# Mutational analysis of an antibody Fv designed against a GIY-YIG domain

The target is a GIY-YIG domain-containing protein, possibly represented here by a single domain. The site comprises a helix rich in charged residues, together with neighbouring strands and loops.

Target sequence: MYYVYVLKNIRDDFYIGYTKNVERRLAEHQNQEDKSYKIVYYEVYAFEKDARNRERRFKYYGSAWRALKKRFTA

Starting Fv: VH: EVQLVESGGGLVQPGGSLRLSCAASGYNFLLRAINWVRQAPGKGLEWVGRIFPVLGIPQYSGKFKGRFTISADTSKNTAYLQMNSLRAEDTAVYYCARLKVLELPDPPVWGQGTLVTVSS VL: DIQMTQSPSSLSASVGDRVTITCRSSQSVIDDKGNNYLEWYQQKPGKAPKLLIYKASSLESGVPSRFSGSGSGTDFTLTISSLQPEDFATYYCFQTEDDPFTFGQGTKVEIK

A model of the two together, with the target as the first chain:
Amino acid sequence: MYYVYVLKNIRDDFYIGYTKNVERRLAEHQNQEDKSYKIVYYEVYAFEKDARNRERRFKYYGSAWRALKKRFTA
Amino acid sequence: EVQLVESGGGLVQPGGSLRLSCAASGYNFLLRAINWVRQAPGKGLEWVGRIFPVLGIPQYSGKFKGRFTISADTSKNTAYLQMNSLRAEDTAVYYCARLKVLELPDPPVWGQGTLVTVSS
Amino acid sequence: DIQMTQSPSSLSASVGDRVTITCRSSQSVIDDKGNNYLEWYQQKPGKAPKLLIYKASSLESGVPSRFSGSGSGTDFTLTISSLQPEDFATYYCFQTEDDPFTFGQGTKVEIK
Repeated sequence: MYYVYVLKNIRDDFYIGYTKNVERRLAEHQNQEDKSYKIVYYEVYAFEKDARNRERRFKYYGSAWRALKKRFTA
Repeated sequence: EVQLVESGGGLVQPGGSLRLSCAASGYNFLLRAINWVRQAPGKGLEWVGRIFPVLGIPQYSGKFKGRFTISADTSKNTAYLQMNSLRAEDTAVYYCARLKVLELPDPPVWGQGTLVTVSS
Repeated sequence: DIQMTQSPSSLSASVGDRVTITCRSSQSVIDDKGNNYLEWYQQKPGKAPKLLIYKASSLESGVPSRFSGSGSGTDFTLTISSLQPEDFATYYCFQTEDDPFTFGQGTKVEIK
């Protein structure tokens, strides 16, 4: 299982990432960057290629990210 | 203090079902995965799977996929192992564990284990 | 799946002996940052496993310094520098680099 995930901290900064292990990766972000990071979105893929392609689309193609980001506005 | 306590083991007939519980206390249940590990009598340790409660999606060793279901109830700080279509080879002590994460200083925590016996 | 193979399956040794147990993985257990996701556990009859070594060579807090781990990638060793009576147990290597997580088959250490 391969995960594309989105984190949000208390200041509304977003992070988009890819991992095979979400527990480990979240601990890295919280320990090394900001302990207020929480997972606000994730997608699961059976194949690594599909997960990496999806992560790339979020990071480099603003329309895909803007569409998803609308789900988290409060 | 961090504790994990398994319950729900017992004697069950082949083809039967059993649900194990892993009650967690002393830490933020949402932020750490619960792993299920089993050990057949006289045999080695075998990872069954895990659930990361904040995601609610389990991962399994392929050997158990389709027969075993891992879930969590975050309101009760409890993880579950639902075992269906049980076979004699599923006889084991079942542990739940919060395993070591290298990025965190806290130690691993294991429950005491609960025995499941599948026998006619 | 990553297969973990321990050697030997069992051994007998005297108090004070140096004991070595090896573990080989079928694939590298190094992540993209160079960390070895390899652990050593001790288990006594009727008890849950106890972590001794993580990250291949880091000693867990409260574990006696006679235990040490070494190796990288696919080949790993647990060493007990001077075997004590309380070290009678079964020892497991365990990888967490990739799913499914897998244990070695175990090494039973008996005191003569």

HC and LC denote the binder's heavy and light chains, and numbering runs sequentially along each chain. All structures and binding effects are computed, not measured. Each variant is made from, and compared with, the best design so far, called the parent.

## 1. HC I57F and LC Y37W/T96D

HC I57 rests on target Y42, LC Y37 lies against target R24, and LC T96 makes a backbone hydrogen bond with R24. Together, the mutations boost predicted affinity and are carried forward. D96 adds a salt bridge to the hydrogen bond, W37 stays against R24, and F57 only grazes target M1, Y3, Y42 and V44. The new charge pair plausibly helps, but its contribution is not isolated.

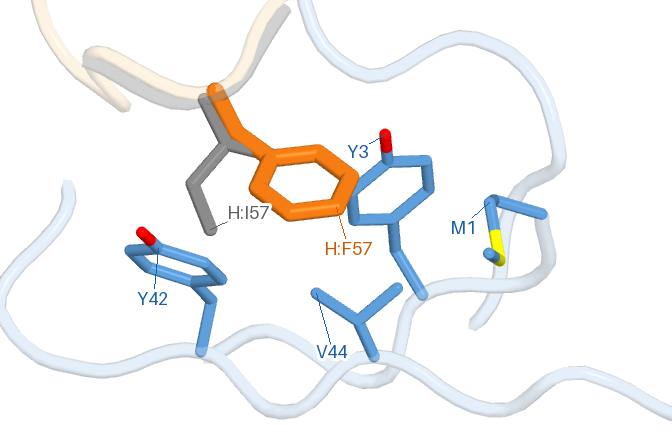
HC I57F, with the old side chain gray, the new one orange, and target M1, Y3, Y42 and V44 blue. Only one of the repeated predictions is pictured each time, with dashes for its possible hydrogen bonds; the text counts only contacts that most of the models share.

## 2. HC F52Y

HC F52, in CDR-H2, contacts V22, E23 and L26 on the target helix. Modelled binding after F52Y deteriorates. Tyrosine keeps V22 and E23 but loses L26, and its added hydroxyl may be too bulky or polar for this largely nonpolar patch.

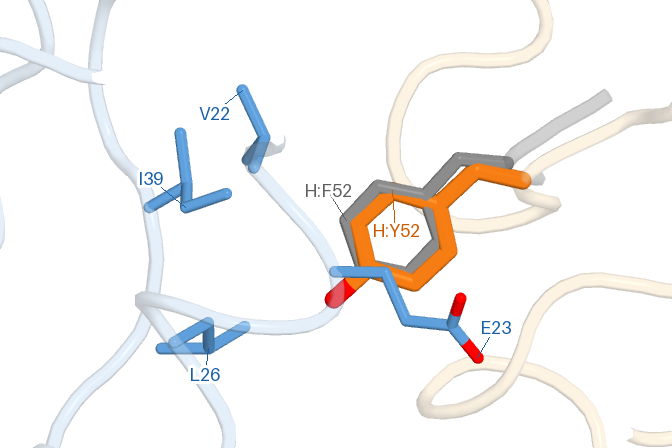
HC F52Y with target V22, E23, L26 and I39.

## 3. HC F52R

Arginine replaces the same ring over target V22, E23 and L26. Following F52R, predicted binding is sharply reduced. No reliable complex emerges, although a cost of burying charge beside V22 is a reasonable inference.

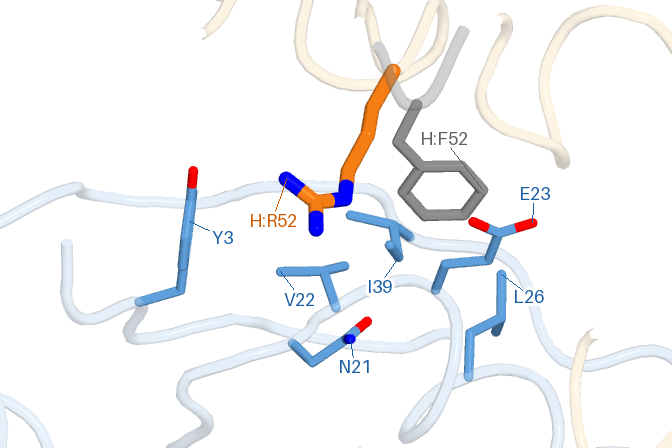
HC F52R with nearby target residues, including V22, E23 and L26.

## 4. HC A33Y

HC A33, in CDR-H1, sits against target E23 and forms a backbone hydrogen bond with it. The A33Y mutation severely compromises predicted affinity. The binder cannot be placed with confidence, possibly because this close approach leaves no room for a ring.

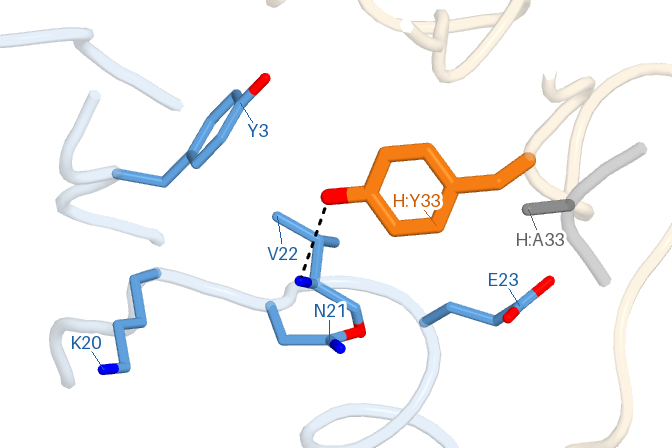
HC A33Y with target Y3 and K20 through E23.

## 5. HC L55Y/V101Q/L102R

In the parent, HC L55 touches target V22 and Y42, with a backbone hydrogen bond to the latter. In CDR-H3, V101 meets target E23 and R24, and L102 meets A27, E28 and N31. Computed binding after these mutations deteriorates greatly, and the pose becomes uncertain. Replacing three aliphatic side chains with larger, more polar ones may disrupt the fit.

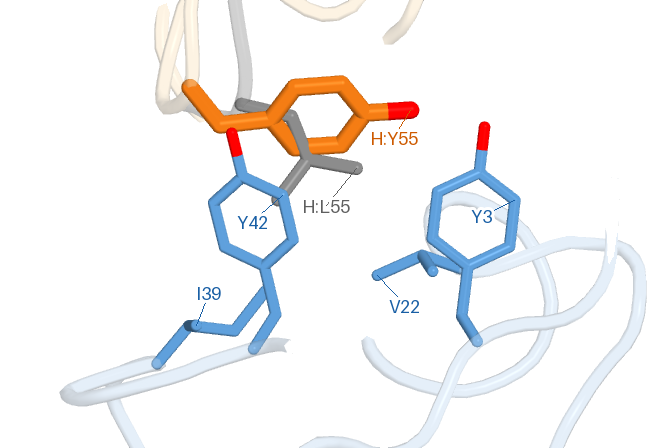
HC L55Y laid onto the parent's pose, with target Y3, V22, I39 and Y42.

## 6. HC L102F and LC D32S/D98N

HC L102 covers target A27, E28 and N31, while LC D32 and D98 form salt bridges with target R52 and K20, respectively. Following the mutations, predicted binding is reduced. F102 and S32 make no persistent contact, N98 only hydrogen-bonds to K20, and LC D96 loses its salt bridge with target R24. Lost charge pairs and lost helix packing could both contribute.

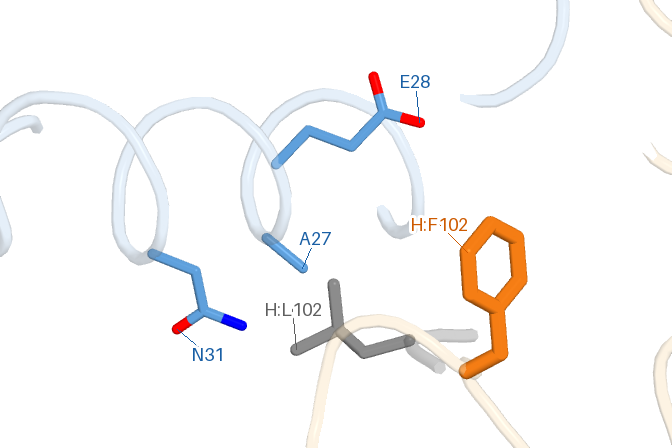
HC L102F with target A27, E28 and N31.

## 7. HC L31E/R32N/R50K

HC R32 forms a salt bridge with target E23. HC L31 only brushes target E23, L26 and Q30, as HC R50 does K20, N21 and E23. The triple mutation boosts computed affinity and becomes the parent. E31 lies against L26, hydrogen-bonds to Q30 and forms a salt bridge with target K38, whereas N32 and K50 make marginal contact. This network may outweigh the lost E23 bridge, though the three effects are not separated.

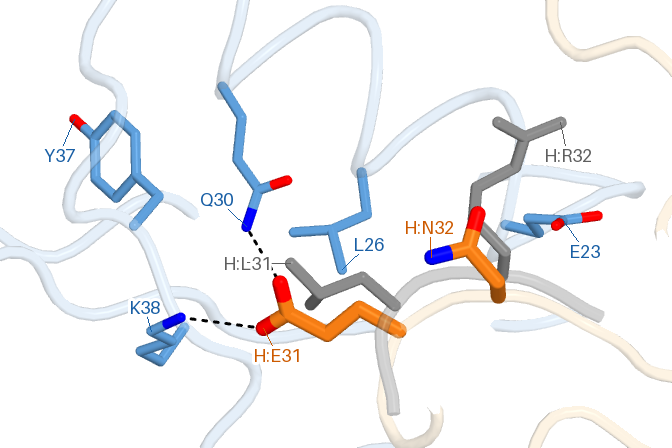
HC L31E/R32N with target E23, L26, Q30, Y37 and K38.

## 8. HC E31K/A33L and LC W37G

HC E31 engages target L26, Q30 and K38, HC A33 hydrogen-bonds to target E23, and LC W37 covers target R24. Predicted binding after these mutations deteriorates markedly, with no dependable pose. Repulsion from K38, crowding at E23 and loss of the ring over R24 are all possible causes.

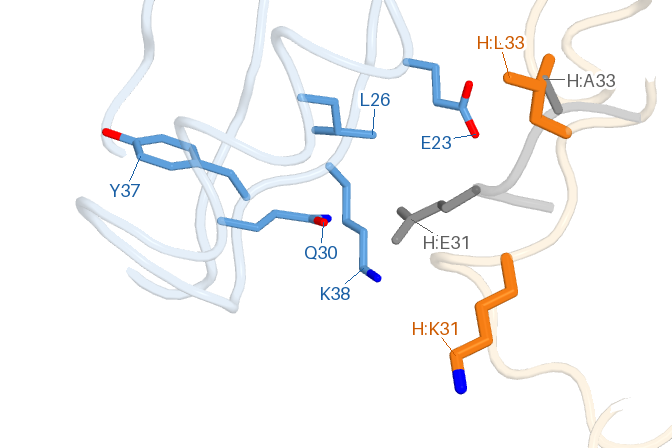
HC E31K/A33L laid onto the parent's pose, near target E23, L26, Q30 and K38.

## 9. HC F52L

In the current parent, HC F52 contacts target V22 and E23. Following F52L, modelled binding is enhanced, and leucine is carried forward. It touches the same two residues, so the contacts do not explain the gain; a smaller, flexible hydrophobic group may simply fit better.

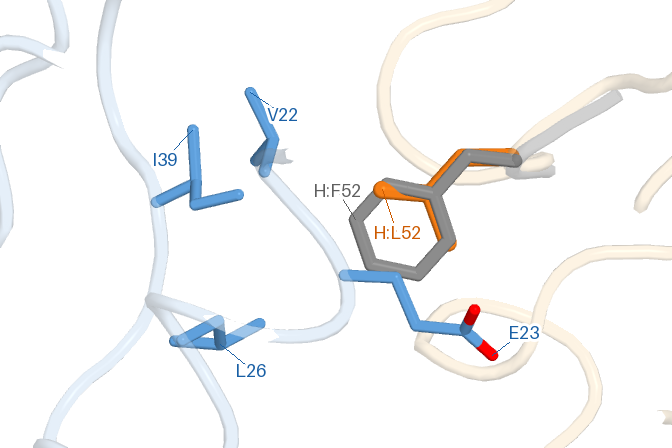
HC F52L with target V22, E23, L26 and I39.

## 10. HC L52V

Valine replaces the leucine lying against target V22 and E23. The L52V mutation strongly compromises predicted affinity. Valine loses V22 and scarcely reaches E23, suggesting that this position needs sufficient length as well as hydrophobicity.

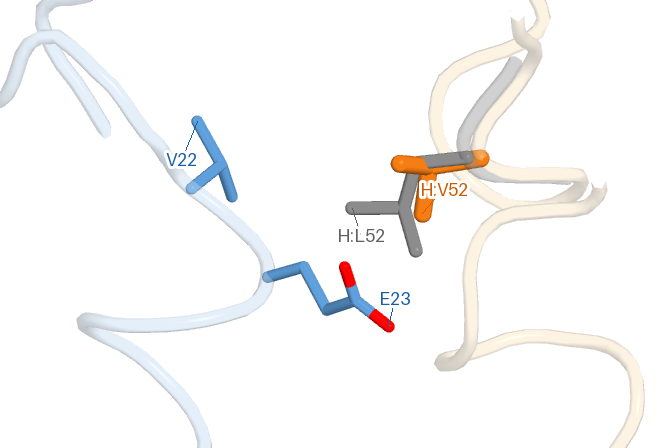
HC L52V with target V22 and E23.

## 11. HC E31Y/V101K and LC E97D

HC E31 contacts target L26, Q30 and K38, HC V101 rests on target E23, and LC E97 pairs with target K20. Computed binding after these mutations deteriorates. Y31 retains only L26, while K101 gains a salt bridge with E23 and contact with target A27. D97 still pairs with K20, but LC D98 no longer does. The lost polar interactions appear to outweigh the new bridge.

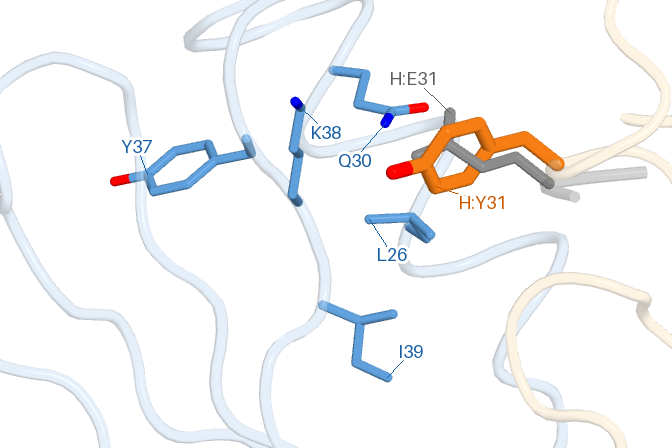
HC E31Y with target L26, Q30, Y37, K38 and I39.

## 12. HC N32S/A33F/K50S

HC N32 and K50 lightly touch target E23 and N21, respectively, and HC A33 makes its backbone hydrogen bond with E23. Following the mutations, predicted binding is greatly reduced, and the binding geometry is unresolved. Crowding at HC position 33 would fit the tyrosine and leucine variants, although the two serines may also matter.

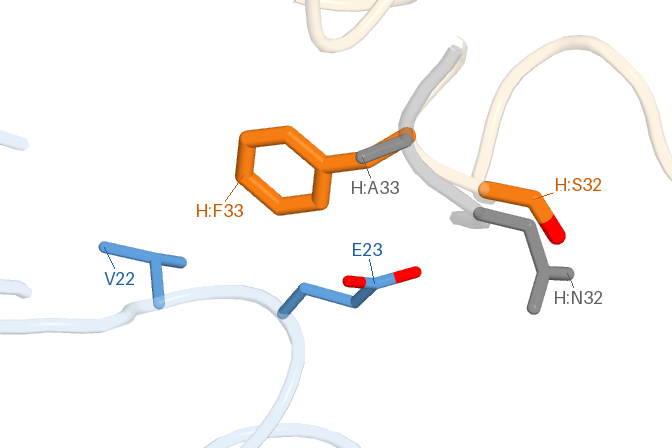
HC N32S/A33F laid onto the parent's pose, with target V22 and E23.

## 13. HC E31Y and LC W37Y/S58N

HC E31 meets target L26, Q30 and K38, LC W37 lies on target R24, and LC S58 has no stable contact. These mutations substantially compromise modelled affinity. Y31 again loses Q30 and K38, LC Y37 keeps R24, and N58 remains unengaged. HC L102 also loses target R24 and A27, so the decline may reflect both missing polar bonds and looser packing.

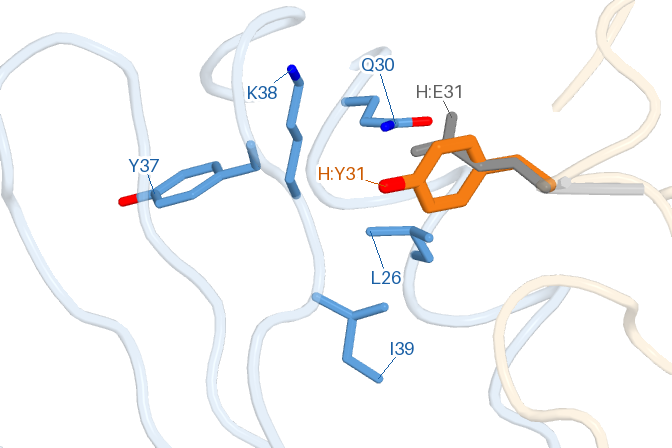
HC E31Y near target L26, Q30 and K38.

## 14. HC E31M

This variant changes only the glutamate that contacts target L26, Q30 and K38. Predicted binding after E31M deteriorates sharply. Methionine merely skims target E23 and L26. Because it is similar in size to glutamate, the result points to the carboxylate's hydrogen bond and salt bridge as the important features.

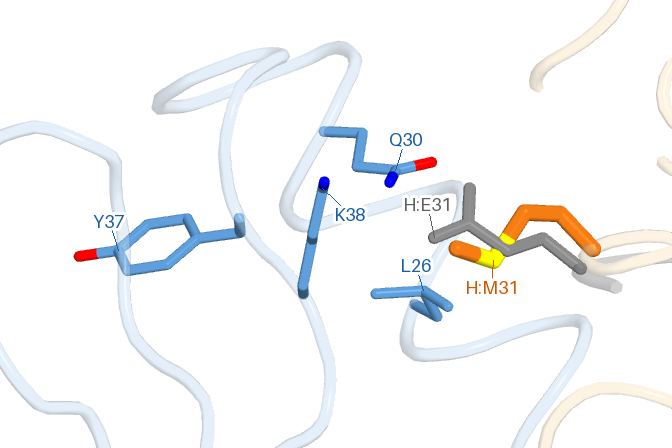
HC E31M with target L26, Q30, Y37 and K38.

## 15. HC L102R and LC W37F/D96E

All three parent residues contact target R24, LC D96 through a salt bridge, and HC L102 also covers target A27 and E28. Following the mutations, computed binding is much reduced. R102 trades its packing for a salt bridge with E28, F37 stays on R24, and E96 keeps only the backbone hydrogen bond. HC E103 gains helix contacts but brings its negative charge close to E28. A looser hold on R24 is a likely contributor.

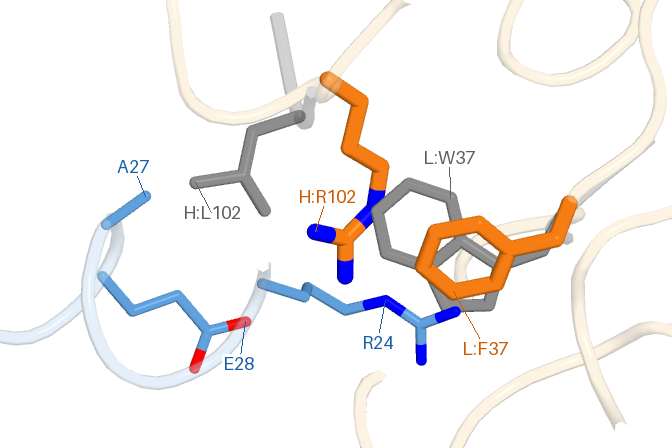
HC L102R and LC W37F with target R24, A27 and E28.

## 16. LC W37R

LC W37, in CDR-L1, lies against target R24. The W37R mutation severely compromises predicted affinity. Arginine still touches R24 but puts two positive charges together, and HC L102 loses target R24, A27 and E28. Repulsion probably disturbs the neighbouring CDR-H3 packing as well.

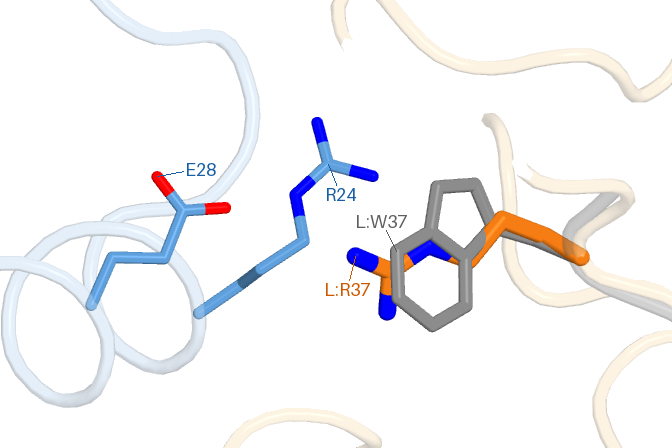
LC W37R with target R24 and E28.

## Final design and target preferences

The best design is variant 9, carrying HC L31E/R32N/R50K/F52L/I57F and LC Y37W/T96D. It is predicted to bind far better than the starting Fv, and its interface is modelled with confidence.

Final Fv: VH: EVQLVESGGGLVQPGGSLRLSCAASGYNFLENAINWVRQAPGKGLEWVGKILPVLGFPQYSGKFKGRFTISADTSKNTAYLQMNSLRAEDTAVYYCARLKVLELPDPPVWGQGTLVTVSS VL: DIQMTQSPSSLSASVGDRVTITCRSSQSVIDDKGNNWLEWYQQKPGKAPKLLIYKASSLESGVPSRFSGSGSGTDFTLTISSLQPEDFATYYCFQDEDDPFTFGQGTKVEIK

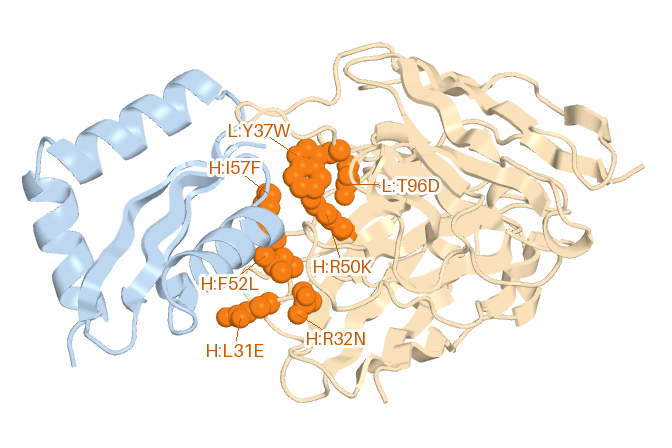
The final complex, with the target pale blue, the binder pale orange, and side chains that differ from the start as orange spheres.

The predictions favor hydrophobic packing bordered by acidic residues. Single mutations give the clearest support to glutamate at HC 31 for target Q30 and K38, a small residue at HC 33 beside target E23, leucine at HC 52 against target V22 and E23, and tryptophan over arginine at LC 37 on target R24.

Combined mutations and modelled contacts suggest the rest. HC L55 and F57 cover the target strands around Y3 and Y42, while aliphatic HC V101 and L102 lie along the helix. In CDR-L3, D96 pairs with target R24, and E97 and D98 with target K20.

The predictions disfavor bulk at HC 33, short or polar side chains at HC 52, loss of the carboxylate at HC 31, and positive charge beside target R24. They also caution against replacing aliphatic CDR-H3 residues with basic ones: variants that do so fare worse even when a new salt bridge forms.